The surface in question belongs to a lumazine-binding protein from Pseudomonadota, where several strands meet a group of loops. The strands carry aromatic and aliphatic side chains, while the loops, rich in glycine and other small residues, offer stretches of backbone. A few charged residues are scattered among them.

The target sequence, which may be a single domain of the protein, is: MEAERQAIEAVVRDYVEGMVRADATLLRGAFHPDSRIVGHFGPDLQWISPEAFIAGLQAKGPVVAEGEAPVWRLESLDLTGDTALAKVTDVYAGLDFTDYLSLLKIDGRWRIVHKLFHLHG

The starting design is a 64-residue minibinder with two helices: QRLLTLEDIRERVRQILLRRGGDPNDPAFARRLPVMVSYYVRRYRRRLRRRDGGDDDDDEFEID

Computed backbone of the complex, before any changes:
Amino acid sequence: MEAERQAIEAVVRDYVEGMVRADATLLRGAFHPDSRIVGHFGPDLQWISPEAFIAGLQAKGPVVAEGEAPVWRLESLDLTGDTALAKVTDVYAGLDFTDYLSLLKIDGRWRIVHKLFHLHG
Amino acid sequence: QRLLTLEDIRERVRQILLRRGGDPNDPAFARRLPVMVSYYVRRYRRRLRRRDGGDDDDDEFEID
């Protein structure tokens, strides 16, 4: 239970760090390749693969200075067997997000299988 | 109500980033600014469409 929660938080950290640094290695490690990132960015519906997410981030480049920690918090984590639901708040490029992440343990490894996000403001 | 220009939105966003401790000499600041501006431009255009559709009960546009 404690070790599983720590492993999930590490995956969430890799996701947030990967996102703000446009780090494809971290993002591919955090997301299952068949996952989807879904939400509205302003008026625009996004429903994209992790590779499209990575490409979009890399086109912009890092949005934090080297060594700058991203602003994020794991608000809640519901863990049941090999499944989990995580609610995360994070800041990307000065924009505030709430993410609802679904995670699955596959071959001993936790991966994000779905990100549903809300952009505040 | 006067229409906001792109320059109006960009300046308001720039001031938000500065107020939040952004360093304008940091390359990351230059990367953050257009992402935020793009978001607020899209929000502003959506708000204008609502007004043109005959609903004007939410005519204050704020960037924080």

All structures and outcomes here are computed, not measured, and real binding may differ. Each design adds mutations to the best binder so far, called the parent. The first parent is the starting design, which has no reliably predicted position on the target.

The first design combines Asp26Trp, Arg32Tyr, Val35Tyr and Tyr39Trp. This variant may well bind the target less tightly than the parent, according to the prediction. It places large aromatic rings in the binder's connecting loop, at position 26, and along its second helix. Such rings can bury much surface when they find a matching hollow, but no dependable binding arrangement emerges, and the mutations are dropped.

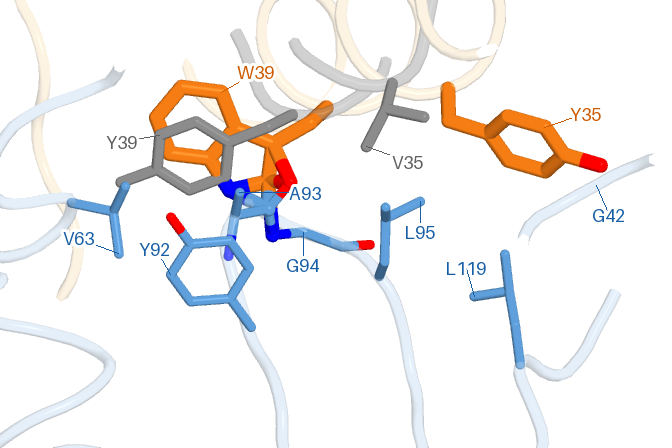
Tyr39Trp and Val35Tyr, with the parent overlaid on the variant's pose, show old side chains in gray, new ones in orange, and target Gly42, Val63, Tyr92, Ala93 and Leu95 in blue. Throughout, dashed lines are the polar contacts of just the one model drawn; only those that persist from model to model count as bonds in the text.

Next come Arg31Met, Val35Leu, Met36Tyr and Arg42Lys, all in the second helix. Their predicted effect on binding is unfavorable. The helix loses a positive charge and gains hydrophobic bulk, yet its placement on the target remains uncertain, so there are no contacts to explain the decline.

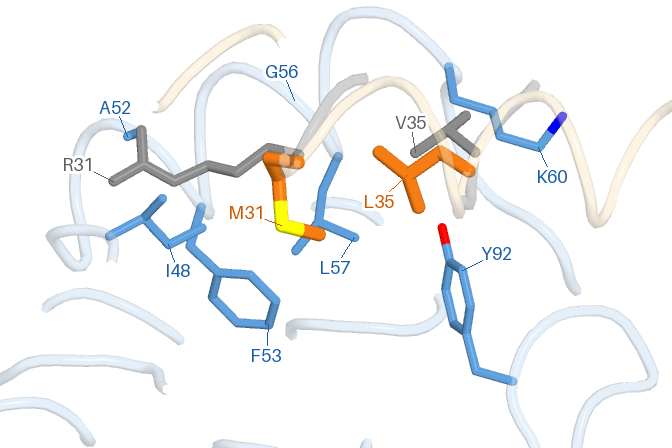
Arg31Met and Val35Leu appear near target Ile48, Phe53, Leu57, Lys60 and Tyr92, with the parent overlaid on the variant's pose.

Arg20Leu and Arg42His take an arginine from each helix. In this model, the pair appears to leave the binder worse at binding. Neither replacement has arginine's reach or its capacity to donate hydrogen bonds, though without a trustworthy complex we cannot say whether that is the cause.

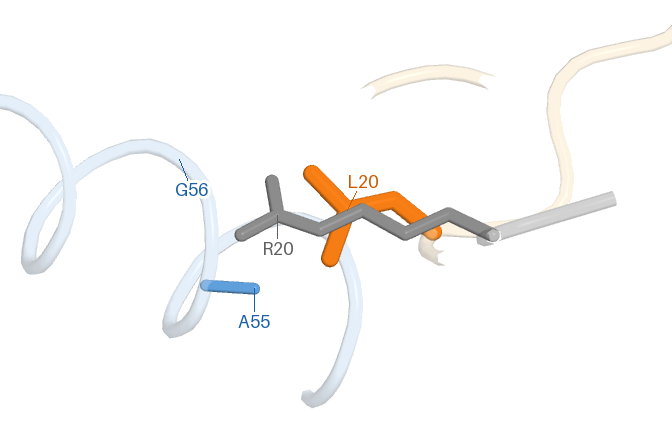
Arg20Leu is drawn beside target Ala55 and Gly56, with the parent superimposed on the variant.

Another design alters the second helix with Arg32Lys, Val35Glu, Met36Ser and Arg49Lys. The complex is predicted to be less tight than the parent's. The lysines preserve charge, while the other two mutations turn neighboring hydrophobic residues polar, which generally makes a surface harder to bury. Again the binder finds no definite site.

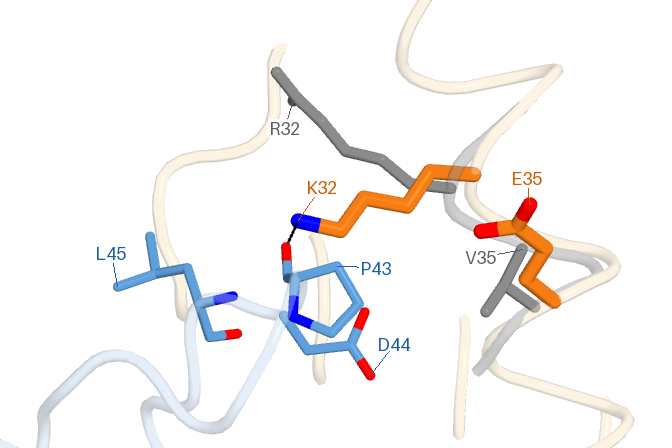
Arg32Lys and Val35Glu are shown with target Pro43, Asp44 and Leu45, the parent superimposed on the variant.

Now take Arg32Ala, Val35Glu, Arg42His and Arg49Phe. Think of this set as a predicted downgrade to binding. It strips three arginines from the second helix and adds an acid, making the helix much less positive. The docking is too uncertain to pin the result on any one change.

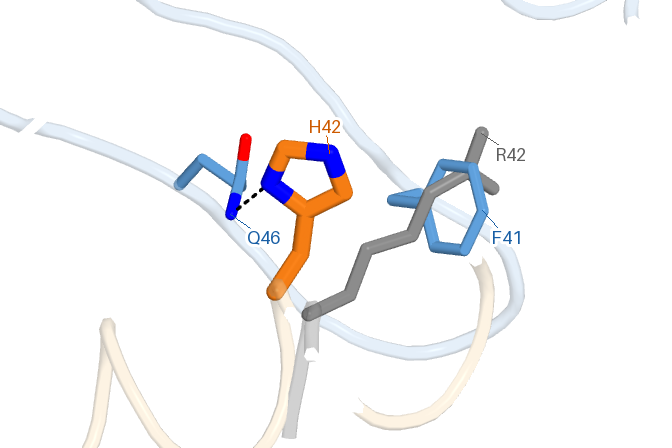
Arg42His appears beside target Phe41 and Gln46, with the parent fitted onto the variant's pose.

The following design carries Arg31Leu, Arg32Phe, Arg46Asp and Arg49Trp. As modelled, it may well hold the target less tightly than the parent does. Three arginines of the second helix become hydrophobic and a fourth becomes acidic. The added greasy surface does not settle the binder into place.

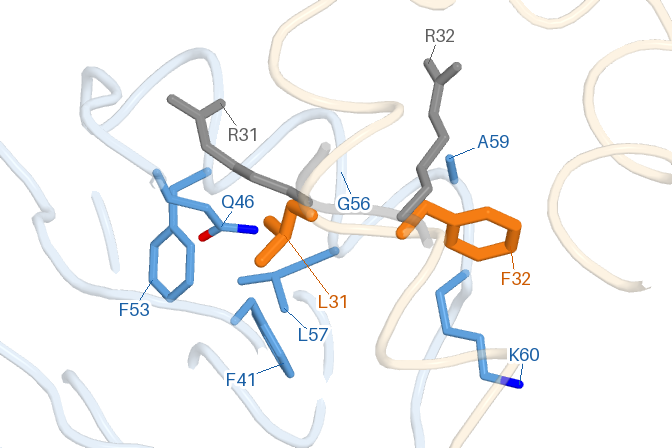
Arg32Phe and Arg31Leu are drawn among target Phe41, Gln46, Phe53, Leu57 and Lys60, with the parent fitted onto the variant's pose.

Met36Phe and Arg49Lys are milder changes to the same helix. Their computed effect is unfavorable for binding. Position 36 stays hydrophobic and position 49 stays positive, and no reliable contacts are available to account for the loss. The starting design is still the parent.

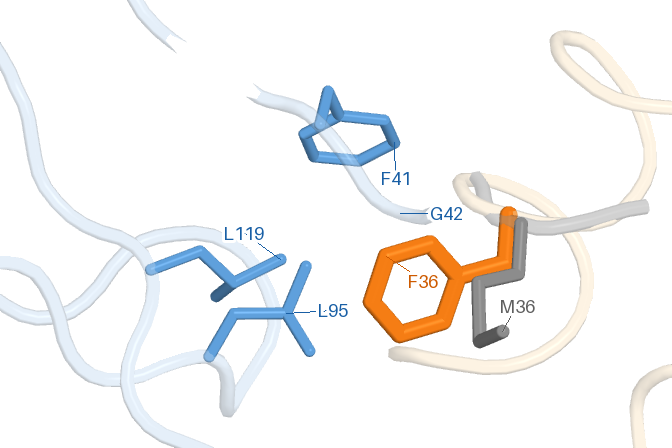
Met36Phe is shown near target Phe41, Gly42, Leu95 and Leu119, with the parent overlaid on the variant.

Consider next Asp23Asn, Val35Ile, Arg43Met and Asp64Asn. In the model, these appear to leave the binder better at binding, and it now takes a well-defined position. On its second helix, Ile35 nestles against target Lys60, Tyr92 and Ala93, while Met43 lies over target Gly42. Of the binder's two loop changes, Asn23 makes no lasting contact and Asn64 only grazes target Gly121.

Isoleucine is one carbon larger than valine and may better fill the space beside the target's tyrosine ring and lysine stalk. Methionine, flexible and uncharged, can lie close to a glycine backbone. These two are plausible contributors, although neither is tested alone. All four mutations pass into the new parent.

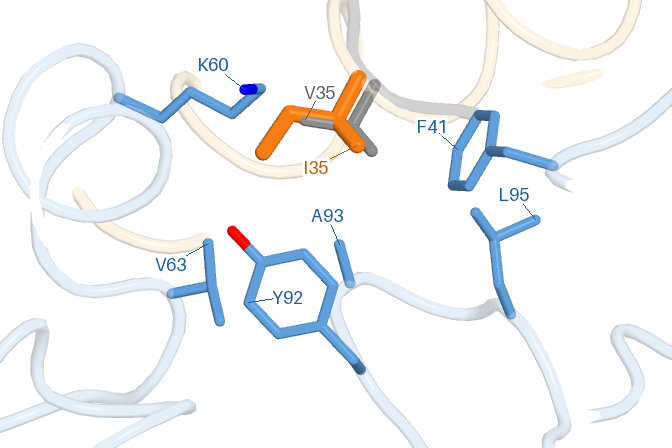
Val35Ile is shown among target Phe41, Lys60, Val63, Tyr92, Ala93 and Leu95.

On this parent, Arg20Glu and Arg42Met give a complex that is expected to be far less tight. In the parent, Arg20 reaches from the first helix to hydrogen-bond with the backbone of target Gly94, and Arg42, on the second, rests on target Pro43 and forms a salt bridge with target Asp44. Glutamate cannot donate that hydrogen bond, and methionine cannot pair with an acid. Losing these polar anchors may be why the variant no longer docks convincingly. It is set aside.

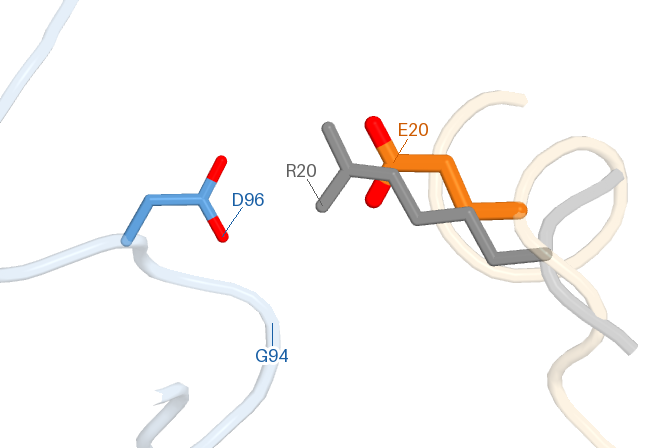
Arg20Glu appears near target Gly94 and Asp96, with the variant placed on the parent's pose.

Ile16Val changes the first helix and Pro34Ala the second. Think of the pair as a computed upgrade to binding. Neither position touches the target consistently, before or after. Elsewhere, binder Met36 gains contact with target Ala93, and binder Asp26 no longer sits close to the similarly charged target Glu68. The effect is presumably indirect: alanine supplies the backbone hydrogen that proline lacks and may regularize the helix, while valine may adjust how the helices fit together. Both mutations are kept.

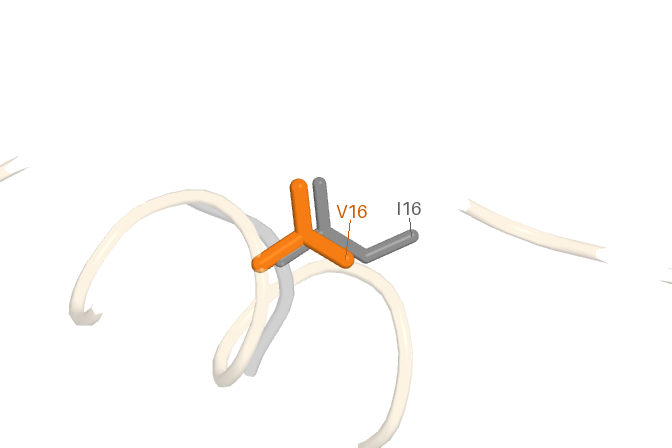
Ile16Val is shown with no target residue near enough to draw.

The next design brings Arg31Lys, Arg32Ser, Ile35Val and Arg46Gly to the second helix. By prediction, it may well bind far less tightly than the parent. The parent's Arg31 lies along target Gly61 and Pro62 and hydrogen-bonds to the latter's backbone. Its Arg32 bonds to the backbone of target Val63, leans on target Val63 and Ala93, and pairs with target Glu68. Shortening both arginines probably loosens this grip, just as binder Ile35 shrinks and a helix-weakening glycine replaces the residue against target Pro43. No clear placement survives, and the parent stands.

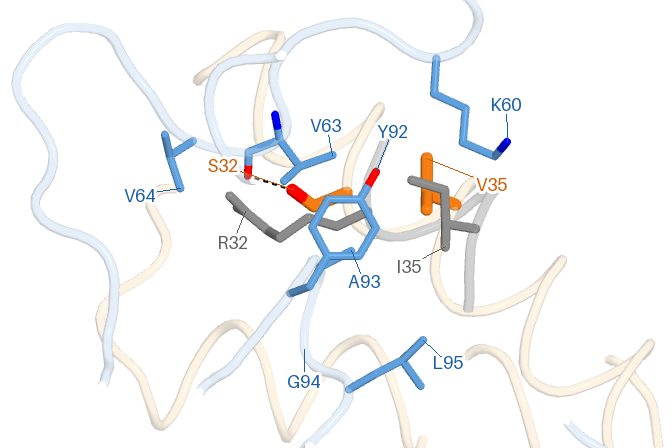
Ile35Val and Arg32Ser are drawn with target Lys60, Val63, Val64, Tyr92, Ala93 and Leu95.

For Asp26Gln with Arg47Glu, the modelled effect is unfavorable for binding. In the binder's loop, Asp26 rests against target Ala65, which Gln26 scarcely brushes. Position 47, on the second helix, stays clear of the target with either charge, but binder Met43, a turn away, loses its contact with target Pro43. Either loss of packing could matter, and neither mutation is retained.

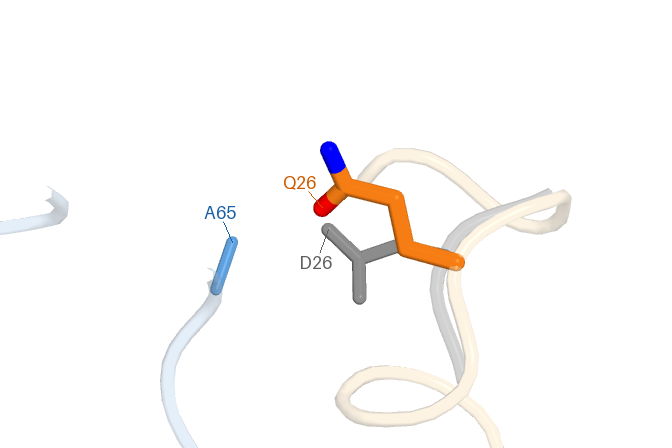
Asp26Gln is shown beside target Ala65.

Gln15Ala, Ile35Val, Met36Arg and Arg46Ala come together next. In this model, they appear to make the binder worse at engaging the target. Position 15, in the first helix, is off the interface, and binder Val35 and Ala46 keep their predecessors' partners. Binder Met36 lies against target Ala93, Gly94 and Leu95; arginine there still touches the alanine and leucine and hydrogen-bonds to the glycine's backbone. Binder Arg31 also gains contact with target Lys60, but binder Arg20 loses its own bond to target Gly94. The new arginine may simply displace an existing anchor, or valine may fill its site less well. The parent is unchanged.

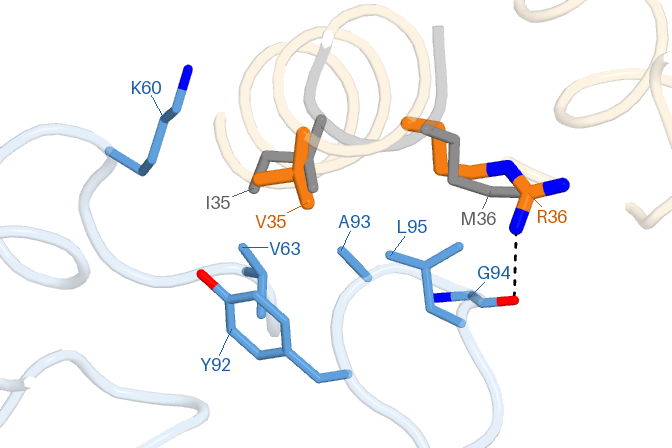
Ile35Val and Met36Arg appear with target Lys60, Val63, Tyr92, Ala93, Gly94 and Leu95.

Gln15Ala and Arg46Ala return, now with Ser38Asp and Asp52Arg in the second helix. This complex is predicted to be tighter than the parent's. Binder Ala46 still meets target Pro43, so a methyl group seems sufficient there. Binder Asp38 just reaches target Phe41, where serine had no steady partner, and positions 15 and 52 remain out of contact.

The contacts do not explain the gain: binder Met36 and Met43 lose touch with target Ala93 and Pro43 respectively, and binder Asp26 is again near target Glu68. All four mutations are carried forward. The result also suggests that Ile35Val, Met36Arg or both caused the previous design's decline.

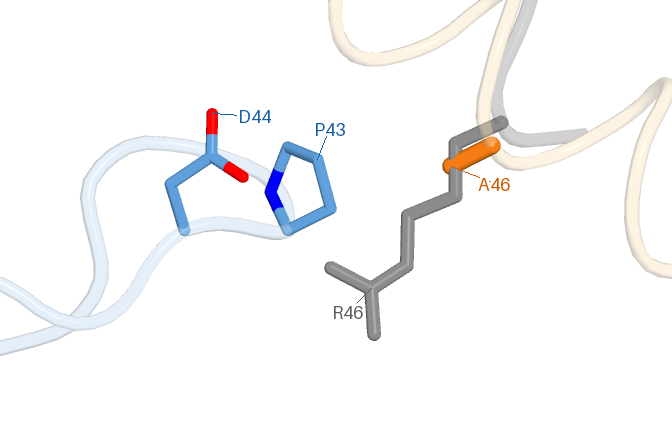
Arg46Ala is drawn next to target Pro43 and Asp44.

Then come Arg20Ser, Arg32Phe, Ile35Val and Arg42Val. Think of them as a large downgrade to predicted binding, with the binder sitting differently on the target. Its Ser20 bonds to the backbone of target His120 instead of Gly94. Its Phe32 touches target Ala93 and Gly94 but cannot make arginine's bond to target Val63. Its Val35 exchanges target Ala93 for Val63, and its Val42 leaves target Phe41, Pro43 and Asp44 for Ala55 and Gly56. A reasonable inference is that the arginines' polar bonds help set the binder's orientation. The design is discarded.

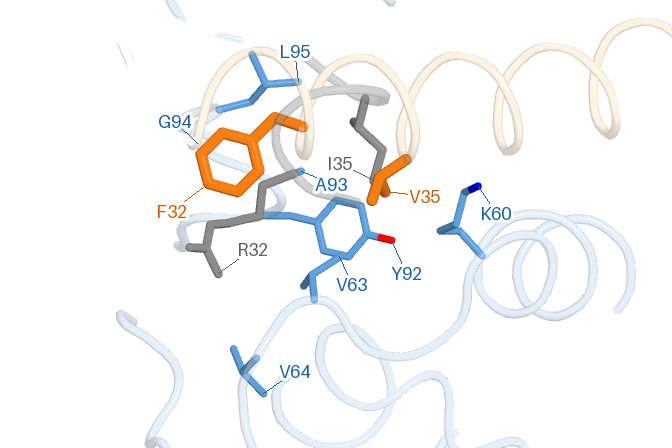
Ile35Val and Arg32Phe are shown among target Lys60, Val63, Val64, Tyr92, Ala93 and Gly94.

A variant with Arg2Glu and Ala28Arg may well bind, as computed, far less tightly than the parent. Position 2, in the binder's opening loop, has no regular partner in either form. Binder Ala28, early in the second helix, sits against target Val63 and Val64, and arginine extends that contact to target Pro62 and Ala65. Binder Arg31 even gains a bond to the backbone of target Lys60, and binder Asp26 moves clear of target Glu68. More contacts evidently need not mean a better prediction. Perhaps a long, charged side chain is costly against two valines, but the contacts alone do not show this. The parent stays.

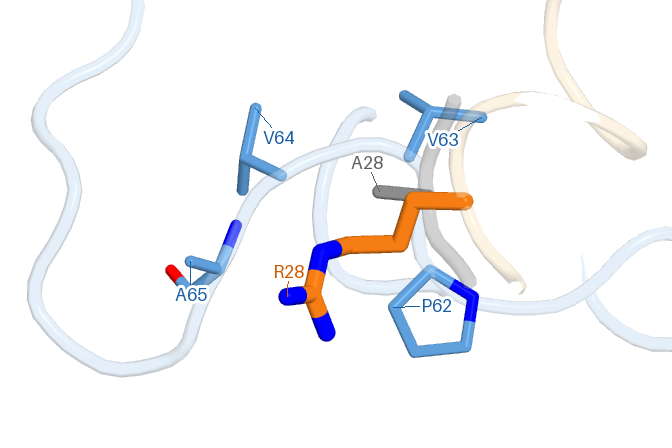
Ala28Arg appears alongside target Pro62, Val63, Val64 and Ala65.

Arg2Glu is next paired with Asn23Asp, which restores the original loop residue. The expected effect is about neutral for binding. Neither position engages the target before or after, and the parent is retained. Unless the two changes offset each other, this points to Ala28Arg as the source of the preceding loss and suggests that Asn23 contributes little.

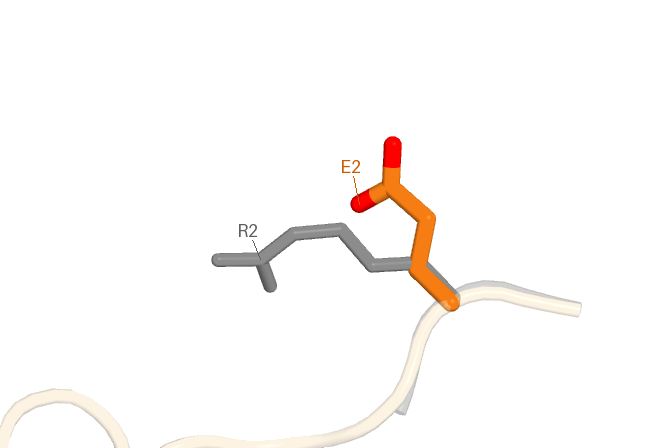
Arg2Glu is shown with no target residue within drawing range.

Arg31Gln, Arg32Ala, Ile35Tyr and Met43Leu all fall on the second helix. In this model, they appear to leave the binder far worse at binding, with no credible placement. Gone are the arginines that bond to the backbone of target Pro62 and Val63. Tyrosine may also be too bulky for isoleucine's place against target Lys60, Tyr92 and Ala93, and branched leucine may fit over target Gly42 less easily than methionine. These effects cannot be separated, and none of the mutations is kept.

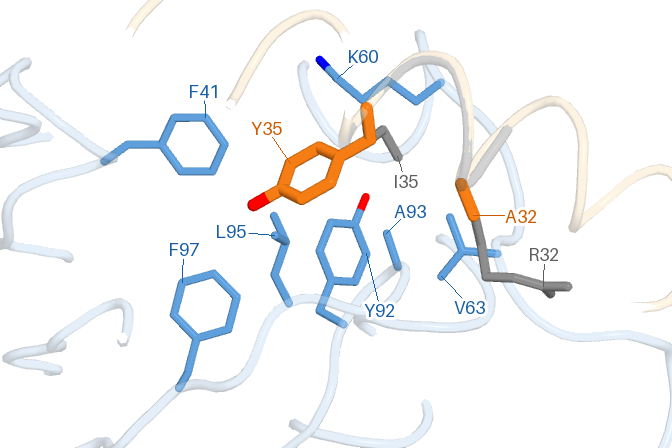
Ile35Tyr and Arg32Ala are drawn with target Phe41, Lys60, Val63, Tyr92, Ala93 and Phe97, the variant placed on the parent's pose.

The best design overall therefore carries Gln15Ala, Ile16Val, Asp23Asn, Pro34Ala, Val35Ile, Ser38Asp, Arg43Met, Arg46Ala, Asp52Arg and Asp64Asn. It is predicted to bind far better than the starting design, through a confidently modelled interface.

Its sequence is: QRLLTLEDIRERVRAVLLRRGGNPNDPAFARRLAIMVDYYVRMYRARLRRRRGGDDDDDEFEIN

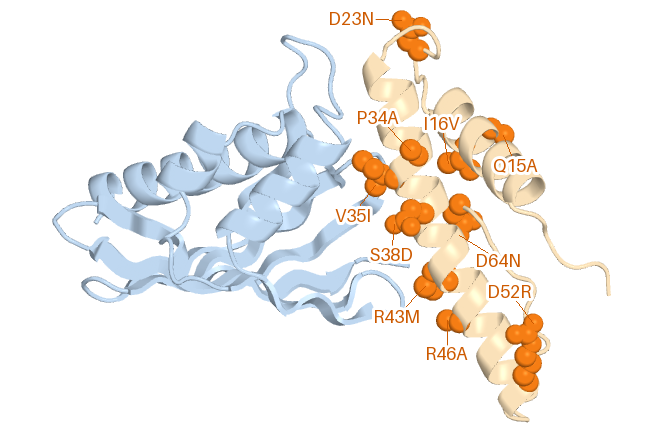
The whole final complex shows the target in pale blue and the binder in pale orange, with side chains that differ from the start as orange spheres.

Against this target, the predictions favor a helix with a hydrophobic middle and arginines on either side. In the middle, binder Ile35 fits against target Lys60, Tyr92 and Ala93, binder Met36 against target Leu95, binder Tyr39 against target Phe41, Gly42, Leu95 and Leu119, and binder Met43 over target Gly42. Around them, binder Arg20, from the first helix, and Arg31 and Arg32 hydrogen-bond to the backbone of target Gly94, Pro62 and Val63 respectively, while binder Arg42 pairs with target Asp44. At the ends of this face, alanine seems preferred at binder position 28 and sufficient at 46. The predictions also favor the binder's Val16 and Ala34 as a pair, although neither steadily touches the target.

They disfavor a long, charged residue at binder position 28, and every design that replaces one of the four anchoring arginines fares worse, though always with other mutations present. With the same caveat, they argue against trading the binder's Ile35 for valine or tyrosine, or its Met36 for arginine. The favored binder keeps medium-sized hydrophobic side chains at those two positions, with long hydrogen-bond donors reaching the target's loops around them.